Substitutions in an antibody Fv against a MerR-type protein

The target is a bacterial HTH merR-type domain-containing protein: MLIGELAKTTGLSKDTIRFYEKMGLIDADERQAGTRTYKEFSPLMVERLMMITQGKSLGFTLNEIKYLIQAWGNDIMPTDEKIRVIDSKLEEISEKIQQLEQIKIYLTAKRNGIIGKADIVSG

The starting Fv, numbered sequentially along each chain, is: VH: QVQLVQSGAEVKKPGASVKVSCKGSGYTFTDSYIHWVRQAPGQRLEWIGEIDPAFGFTKYNQKFKGRVTLTVDISASTAYMELSSLRSEDTAVYYCARSPSGEDQSDDLDIWGQGTLVTVSS VL: DVVMTQSPLSLPVTPGEPASISCRSSQSEGKKPPFYIINWYLQKPGQSPQLLIYGDSVRASGVPDRFSGSGSGTDFTLKISRVEAEDVGVYYCMQNLFRPATFGQGTKVEIK

Structure prediction before any mutation:
């Protein structure tokens, strides 16, 4: 499929798709049309692009996603390395959850201080 | 233009603390992580840690954990690195650098501050 | 931690000739990942580092095409096809995939 159809199908801009190809995250075949070349993408790249988008939303960097695609996706990553990658990300997420819990505690206390202040002023 | 501008050189005694600032301009401050990297005289570059300005999430090189604190002031588009319990081996140029975190941007340290010399001497 | 080992550490060059810098990634303990992803930086005298190459081989914006990066797995190379006087400085490889991010020792490129 051409880059226009790929962009329409995935909802990604053509510039994003070109950047991901430059980074080695997706693959295309070069084709000739006269003196110009163009890129043709396998329909499997739709799934690949959706996985990249999902990985970013889960907090993976593009370098981490490239690593996962090339090692895990090509079945050259040992099982213990797969577990280590997941465990590392779970630990990172747990640290973020803890920090968000502290923010929630702080905001709750600040809100309660405002309510207490409003009760004192009424009169 | 995208730039990071750091606070000026500092001279400190052992045991003191230093706080270096890094002001970002020309981009949306919360769209990039801020990393801190130092370079002692004649030594290689050494990563200290990173902070996500949007939520203040931090990650530290274990070598500095317990002595370094990274913070941000979003309203001032400024990141800060505070290093405590200074020793003579902490004498170095301290850099901030950004890594973009947008959907279609590299996660690499693309823009660096000018560096801040911190000298620790008795 | 990932150890980045550069060679040579000093590289005197004649302007107009090619130059090549190697970077090898390893870990001292634990299981070795199947490959690393590296960046190259140039620190000119008195300046902060500037990004040259990321993702092993992608030139950063504004970087001349005489600079190229290659390699895979644990072994990586930066090549300068024709060295110019402005290319002097210390070159660093860096991995930013695993934390802590780590840099090589640096390769000082100078005109002989």
């Amino acid at each position: 499929m051409l880059i226009g159809e790929l962009a329409k199908t995935t909802g990604l801009s053509k510039d994003t798709i070109r950047f991901y190809e430059k980074m080695g995250l997706i693959d295309a075949d070069e084709r000739q049309a006269g003196t110009r070349t163009y890129k043709e993408f396998s329909p499997l790249m739709v799934e690949r692009l959706m996985m990249i988008t999902q990985g970013k939303s889960l907090g993976f960097t593009l370098n981490e996603i490239k690593y996962l695609i090339q090692a895990w996706g090509n079945d050259i990553m040992p099982t213990d390395e797969k577990i280590r990658v997941i465990d590392s990300k779970l630990e990172e997420i747990s640290e973020k959850i803890q920090q968000l819990e502290q923010i929630k505690i702080y905001l709750t206390a600040k809100r309660n201080g405002i309510i207490g202040k409003a009760d004192i002023v009424s009169g | 233009q995208v730039q990071l501008v750091q606070s000026g050189a500092e001279v400190k005694k052992p045991g003191a603390s230093v706080k270096v600032s890094c002001k970002g301009s020309g981009y949306t401050f919360t769209d990039s992580y801020i990393h801190w990297v130092r370079q002692a005289p004649g030594q290689r570059l050494e990563w200290i840690g990173e902070i996500d300005p949007a939520f203040g999430f931090t990650k530290y090189n274990q070598k500095f954990k317990g002595r370094v604190t990274l913070t941000v002031d979003i309203s001032a588009s400024t990141a800060y690195m505070e290093l405590s319990s200074l020793r003579s081996e902490d004498t170095a140029v301290y850099y901030c650098a950004r890594s973009p975190s947008g959907e279609d941007q590299s996660d690499d340290l693309d823009i660096w501050g000018q560096g801040t010399l911190v000298t620790v001497s008795s | 931690d990932v150890v980045m080992t550069q060679s040579p550490l000093s590289l005197p060059v004649t302007p107009g000739e090619p130059a090549s810098i190697s970077c090898r990634s390893s870990q001292s303990e634990g299981k070795k990942p199947p490959f690393y992803i590296i960046n190259w930086y140039l620190q000119k005298p008195g300046q902060s580092p500037q990004l040259l190459i990321y993702g092993d081989s992608v030139r950063a914006s504004g970087v001349p095409d005489r600079f190229s990066g290659s390699g895979s797995g644990t072994d990586f190379t930066l090549k300068i096809s024709r060295v110019e006087a402005e290319d002097v400085g210390v070159y660093y490889c860096m991995q930013n995939l695993f934390r802590p991010a780590t840099f090589g020792q640096g390769t000082k490129v100078e005109i002989k």

All structures and binding effects here come from computation, not measurement.

Would VH Tyr33Lys/Gln105Glu with VL Arg99Lys disrupt binding to the target?

Result: No, predicted binding improves, and this candidate becomes the parent sequence. In CDR-H3, Gln105 only grazes target Phe19 and Leu62, whereas Glu105 rests against target Thr61 and forms a backbone-to-backbone hydrogen bond with Leu62. Neighboring VH Asp104 gains packing and a hydrogen bond with target Tyr20, plus a salt bridge to Lys56. Neither new lysine makes a lasting contact, so a better-seated CDR-H3 may explain the gain, though no single substitution can be credited.

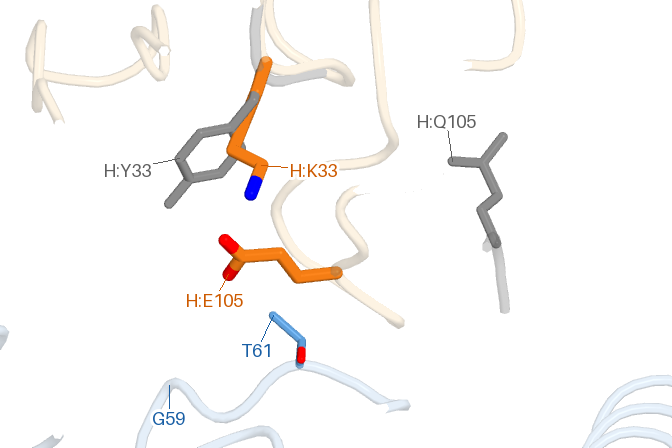
VH Gln105Glu/Tyr33Lys with target Gly59 and Thr61, the old binder overlaid on the new pose, with old side chains gray, new ones orange and target residues blue. Dashes in these pictures mark polar contacts in a single prediction; the text goes by what most predictions agree on, which may be fewer bonds.

How would you describe the impact of VH Phe55Leu with VL Asn96Leu/Leu97Arg on binding?

Result: Strongly negative, by prediction, with no reliable placement on the target. In the parent, VH Phe55 touches target Leu100, VL Asn96 hydrogen-bonds to target Asn63, and VL Leu97 lies against target Asn63, Glu64 and Tyr67. Removing an amide or crowding a charge into this part of CDR-L3 could each be costly.

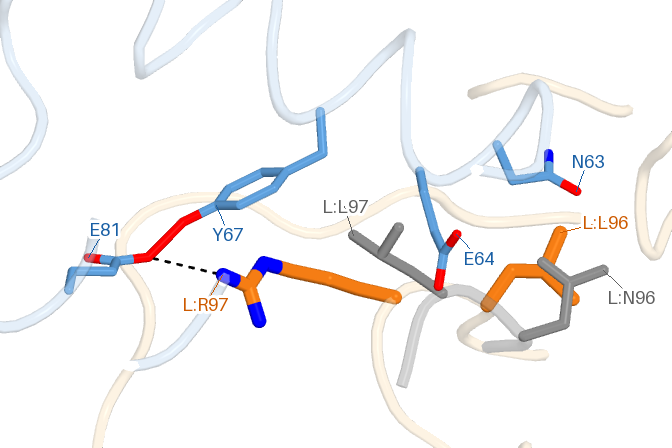
VL Leu97Arg/Asn96Leu with target Asn63, Glu64, Tyr67 and Glu81.

Is VH Ser106Thr with VL Phe35Leu/Phe98Pro an improvement over the parent sequence?

Result: No, it is predicted to be a large step backward, and its binding geometry is uncertain. VH Ser106 only brushes target Thr61, but VL Phe35 covers target Tyr67, Gln70 and Ala71, while VL Phe98 meets target Tyr67 and Arg84. Losing both aromatic rings around Tyr67 is a plausible cause.

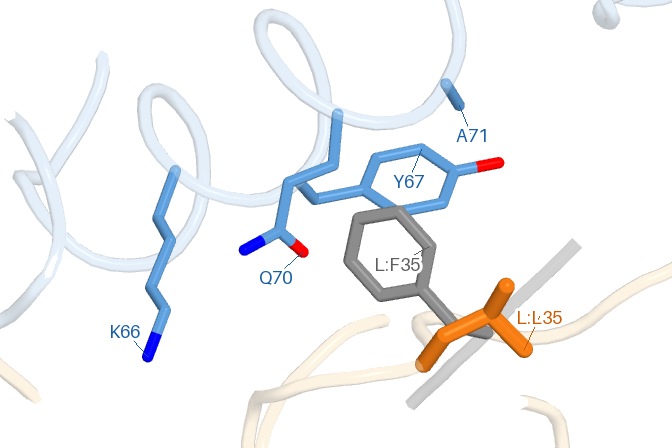
VL Phe35Leu with target Lys66, Tyr67, Gln70 and Ala71.

Is VL Phe35Tyr worth pursuing for binding?

Result: No, it is expected to bind worse. This CDR-L1 ring keeps its contacts with target Tyr67, Gln70 and Ala71 and also reaches Ile76, so the contacts do not explain the decline. The added hydroxyl may be costly to shield from water.

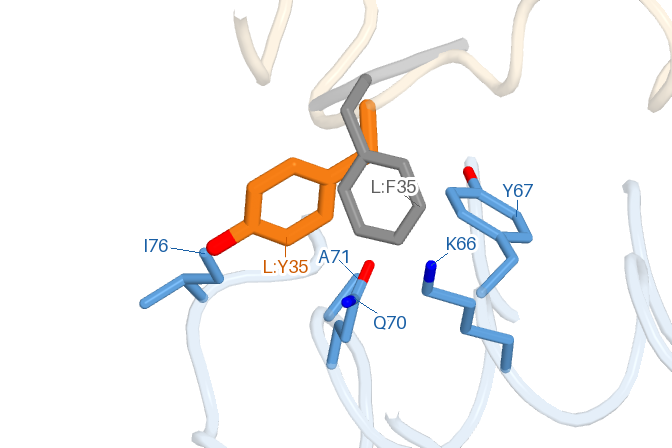
VL Phe35Tyr with target Tyr67, Gln70, Ala71 and Ile76.

Is VH Asp107Gln with VL Asn96Gln/Phe98Trp predicted to be the better binder here?

Result: No, it is predicted to be far worse, and no dependable complex emerges. VH Asp107 has only marginal contact with target Thr61. VL Asn96 hydrogen-bonds to target Asn63 and VL Phe98 fits against target Tyr67 and Arg84, so enlarging both may spoil the fit despite their similar chemistry.

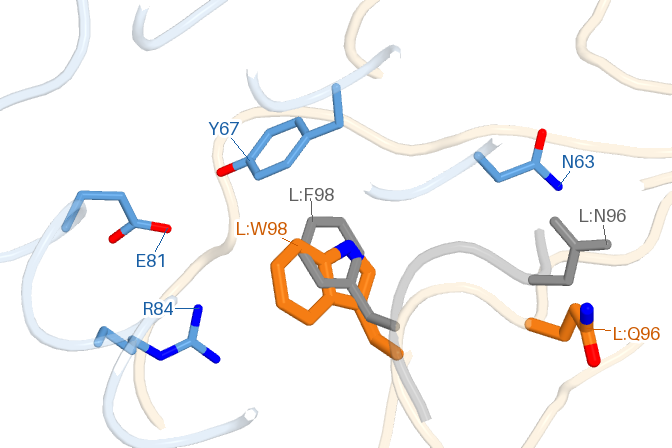
VL Phe98Trp/Asn96Gln with target Asn63, Tyr67, Glu81 and Arg84.

Would VH Asp104Val/Glu105Leu with VL Leu97Asn disrupt binding to the target?

Result: Yes, modelled binding is severely disrupted, leaving the pose in doubt. Valine cannot reproduce the hydrogen bond and salt bridge from VH Asp104 to target Tyr20 and Lys56. VH Leu105 could in principle keep the backbone bond to target Leu62, while VL Asn97 puts a polar group where leucine lies against target Tyr67. Any of these substitutions may contribute.

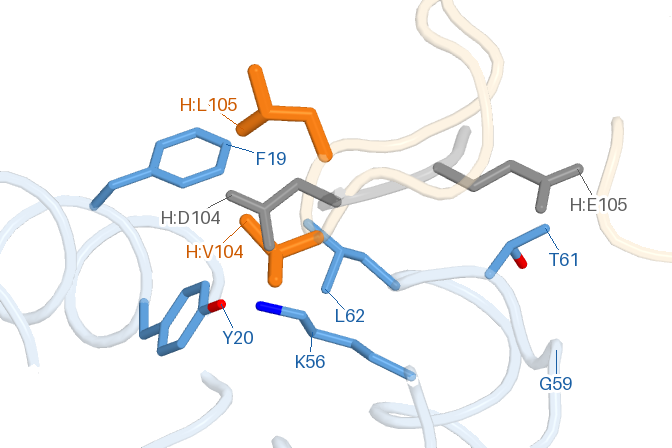
VH Asp104Val/Glu105Leu, overlaid on the parent's pose, with target Tyr20, Lys56, Thr61 and Leu62.

How would you describe the impact of VH Glu103Pro on binding?

Result: The computed effect is strongly negative. The glutamate's salt bridge to target Lys56 gives way to a glancing contact. Adjacent VH Asp104 also loses its hydrogen bond to target Tyr20 and its packing against Tyr20 and Leu62. Besides removing a charge, proline probably reshapes CDR-H3 by restricting its backbone.

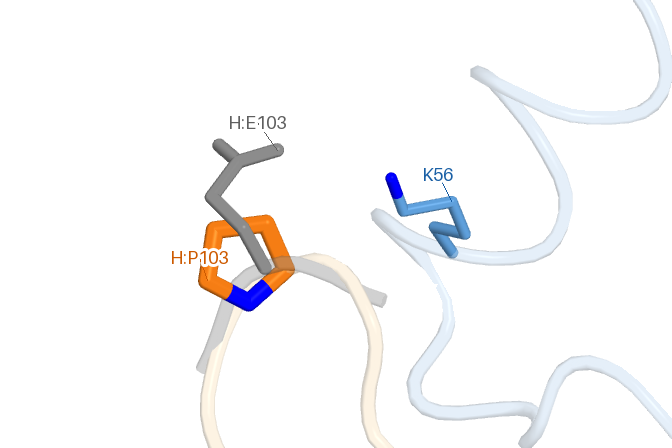
VH Glu103Pro with target Lys56.

Is VL Ile37Thr an improvement over the parent sequence?

Result: No, it is a step backward in predicted binding. This CDR-L1 isoleucine sits against target Asn63 and Lys66, which the smaller, more polar threonine scarcely reaches. VL Gly55 gains a backbone hydrogen bond and VL Asp56 a salt bridge, both to target Lys66, and VL Phe35 reaches target Ile76. These gains apparently do not offset the packing lost here and between VH Asp104 and target Tyr20.

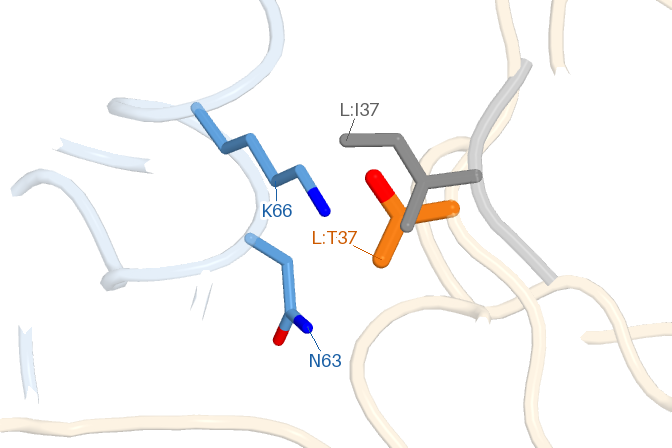
VL Ile37Thr with target Asn63 and Lys66.

Is VL Phe35Arg worth pursuing for binding?

Result: No, it is expected to bind much worse and cannot be placed with confidence. A flexible, charged side chain seems a poor replacement for the flat, nonpolar ring against target Tyr67, Gln70 and Ala71.

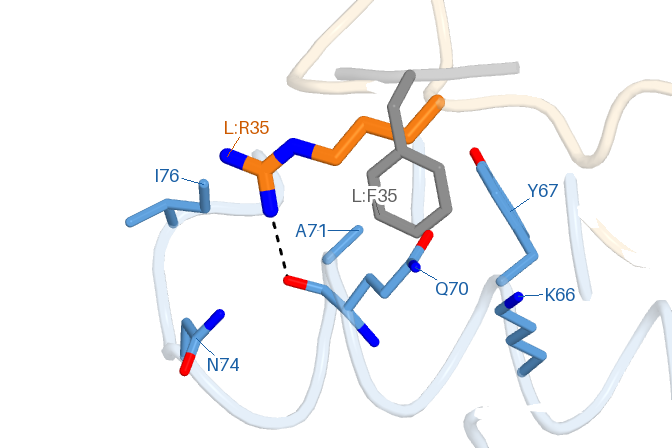
VL Phe35Arg with target Lys66, Tyr67, Gln70 and Ala71.

Is VL Pro34Val predicted to be the better binder here?

Result: Yes, it is predicted to be far better, and it becomes the parent sequence. Proline at this CDR-L1 position contacts target Tyr67 and Ile76. Valine keeps both, adds target Ala71 and Met77, and hydrogen-bonds through its backbone to Tyr67, while VL Phe35 gives up its contact with Ala71. Unlike proline, valine has a backbone NH to donate, and its branched side chain appears to suit this hydrophobic patch.

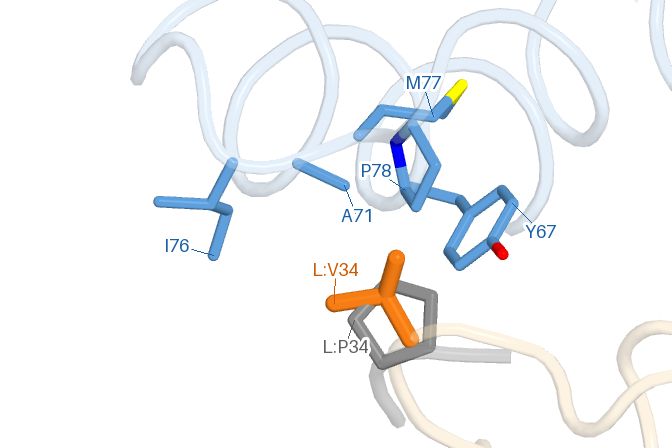
VL Pro34Val with target Tyr67, Ala71, Ile76 and Met77.

Would VL Phe35Tyr disrupt binding in this new parent sequence?

Result: Yes, predicted binding falls sharply. Tyrosine retains the packing against target Tyr67 and Gln70 and adds a hydrogen bond to Gln70, but VL Asn96 loses its backbone hydrogen bond to target Asn63. Tyrosine trails phenylalanine in both backgrounds, suggesting that an extra local contact need not improve the overall fit.

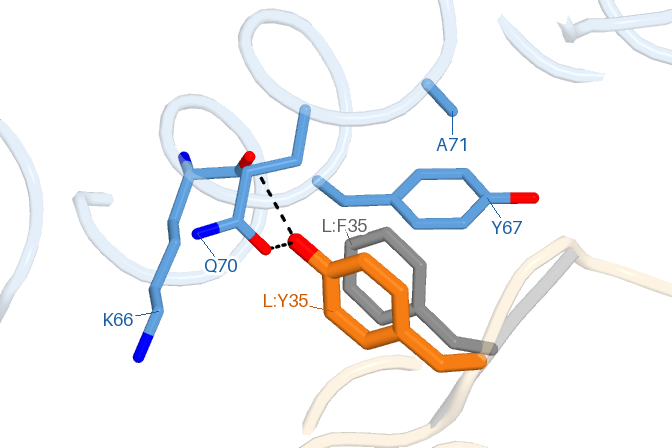
VL Phe35Tyr with target Lys66, Tyr67, Gln70 and Ala71.

How would you describe the impact of VH Ser101Thr/Glu103Pro with VL Pro33Lys on binding?

Result: Strongly negative, as modelled. VL Pro33 only skims the target, whereas lysine forms a salt bridge with target Glu81 but approaches the like-charged Arg84. VH Thr101 grazes target Lys56, where serine has no stable contact, and VH Pro103 trades the Lys56 salt bridge for a backbone hydrogen bond to target Tyr20. Despite gains such as a salt bridge from VH Asp107 to target Lys56, VH Asp104 loses hold of target Tyr20, and VH Thr58 loses its bond to target Gln99. Glu103Pro, harmful alone earlier, is a likely contributor.

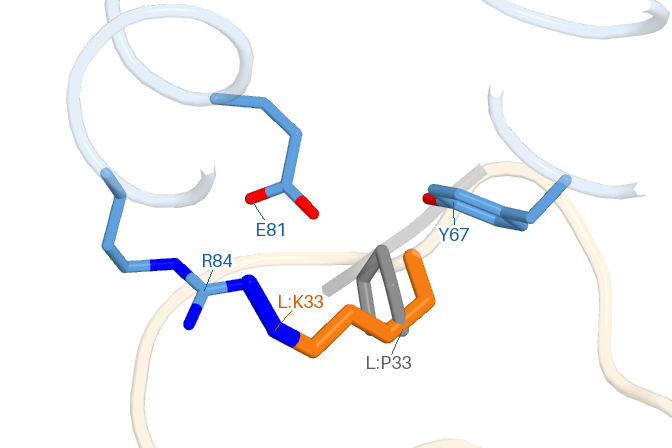
VL Pro33Lys with target Tyr67, Glu81 and Arg84.

Is VH Glu103Gly with VL Val34Pro/Phe35Asn an improvement over the parent sequence?

Result: No, the prediction is a large step backward. VH Gly103 offers target Lys56 a backbone hydrogen bond in place of a salt bridge. VL Pro34 retains only packing against target Tyr67, and VL Asn35 hardly reaches target Tyr67 or Gln70. VL Lys31 also parts from target Asp80, and VH Asp104 loses packing with target Tyr20, so the damage probably spans both loops.

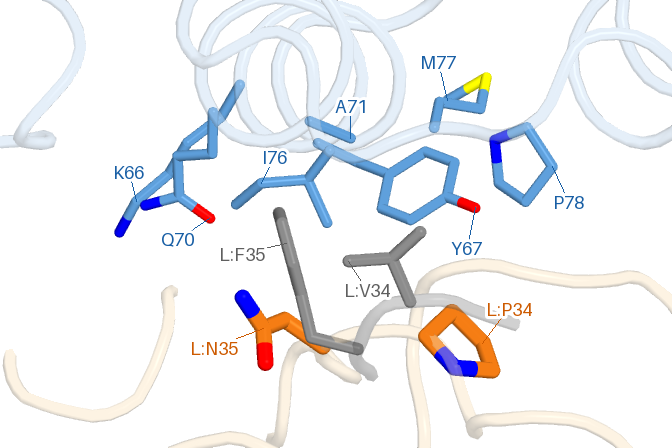
VL Val34Pro/Phe35Asn with target Tyr67, Gln70, Ala71, Ile76 and Met77.

Is VL Phe98Trp worth pursuing for binding?

Result: No, it is expected to bind far worse. Tryptophan keeps the contact with target Tyr67 but loses Arg84. VL Asn96 exchanges its backbone hydrogen bond to target Asn63 for a side-chain one, and although VL Pro33 settles against target Tyr67, VL Lys31 loses packing with target Asp80. The bulkier ring seems to shift both CDR-L3 and CDR-L1.

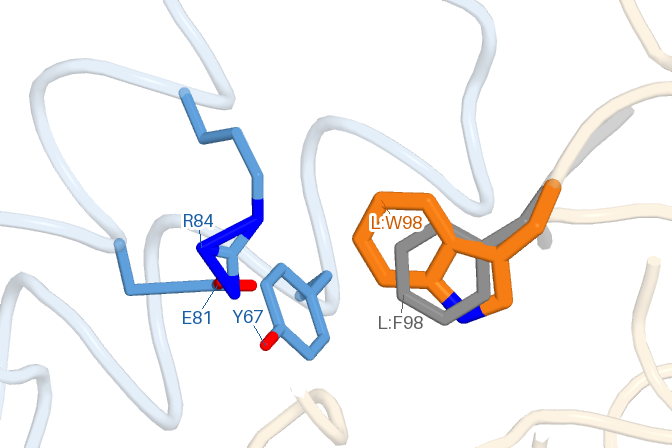
VL Phe98Trp with target Tyr67, Glu81 and Arg84.

The best candidate overall carries VH Tyr33Lys/Gln105Glu and VL Pro34Val/Arg99Lys. It is predicted to bind far better than the starting Fv, with moderate confidence in the modelled interface.

Its sequence is: VH: QVQLVQSGAEVKKPGASVKVSCKGSGYTFTDSKIHWVRQAPGQRLEWIGEIDPAFGFTKYNQKFKGRVTLTVDISASTAYMELSSLRSEDTAVYYCARSPSGEDESDDLDIWGQGTLVTVSS VL: DVVMTQSPLSLPVTPGEPASISCRSSQSEGKKPVFYIINWYLQKPGQSPQLLIYGDSVRASGVPDRFSGSGSGTDFTLKISRVEAEDVGVYYCMQNLFKPATFGQGTKVEIK

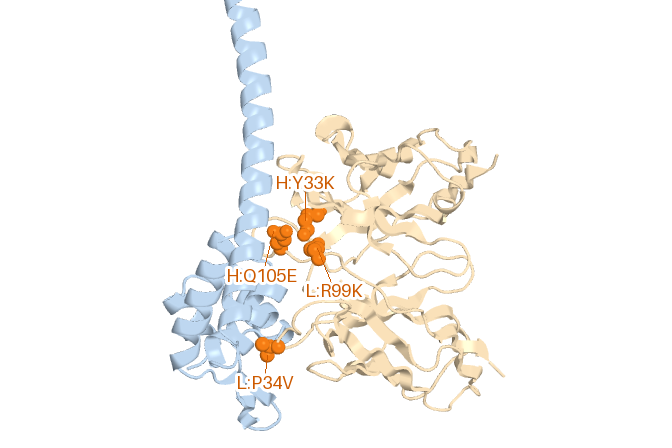
The whole final complex, with the target pale blue, the binder pale orange and side chains that differ from the start as orange spheres.

The predictions favor a binder that surrounds target Tyr67 with well-sized nonpolar side chains: valine with its free backbone NH at VL 34, phenylalanine at VL 35 and 98, and leucine at VL 97. Nearby, VL Ile37 supplies packing and VL Asn96 a backbone hydrogen bond at target Asn63. In CDR-H3 they favor an acidic stretch, with VH Glu103 and Asp104 pairing with target Lys56, Asp104 also holding target Tyr20, and VH Glu105 lying along target Thr61 and Leu62. The preferences at VH 104 and 105 and VL 96 and 97 rest only on combined substitutions.

Other contacts persist without being tested directly: VH Phe57 against target Lys96, Gln99 and Leu100, VL Tyr54 and Val58 against target Met23 and Lys22, and salt bridges from VH Lys59 and VL Lys31 to target Glu92 and Asp80, respectively. The predictions argue against proline at VH 103 or VL 34, tyrosine or arginine at VL 35, threonine at VL 37 and tryptophan at VL 98, even where new contacts appear.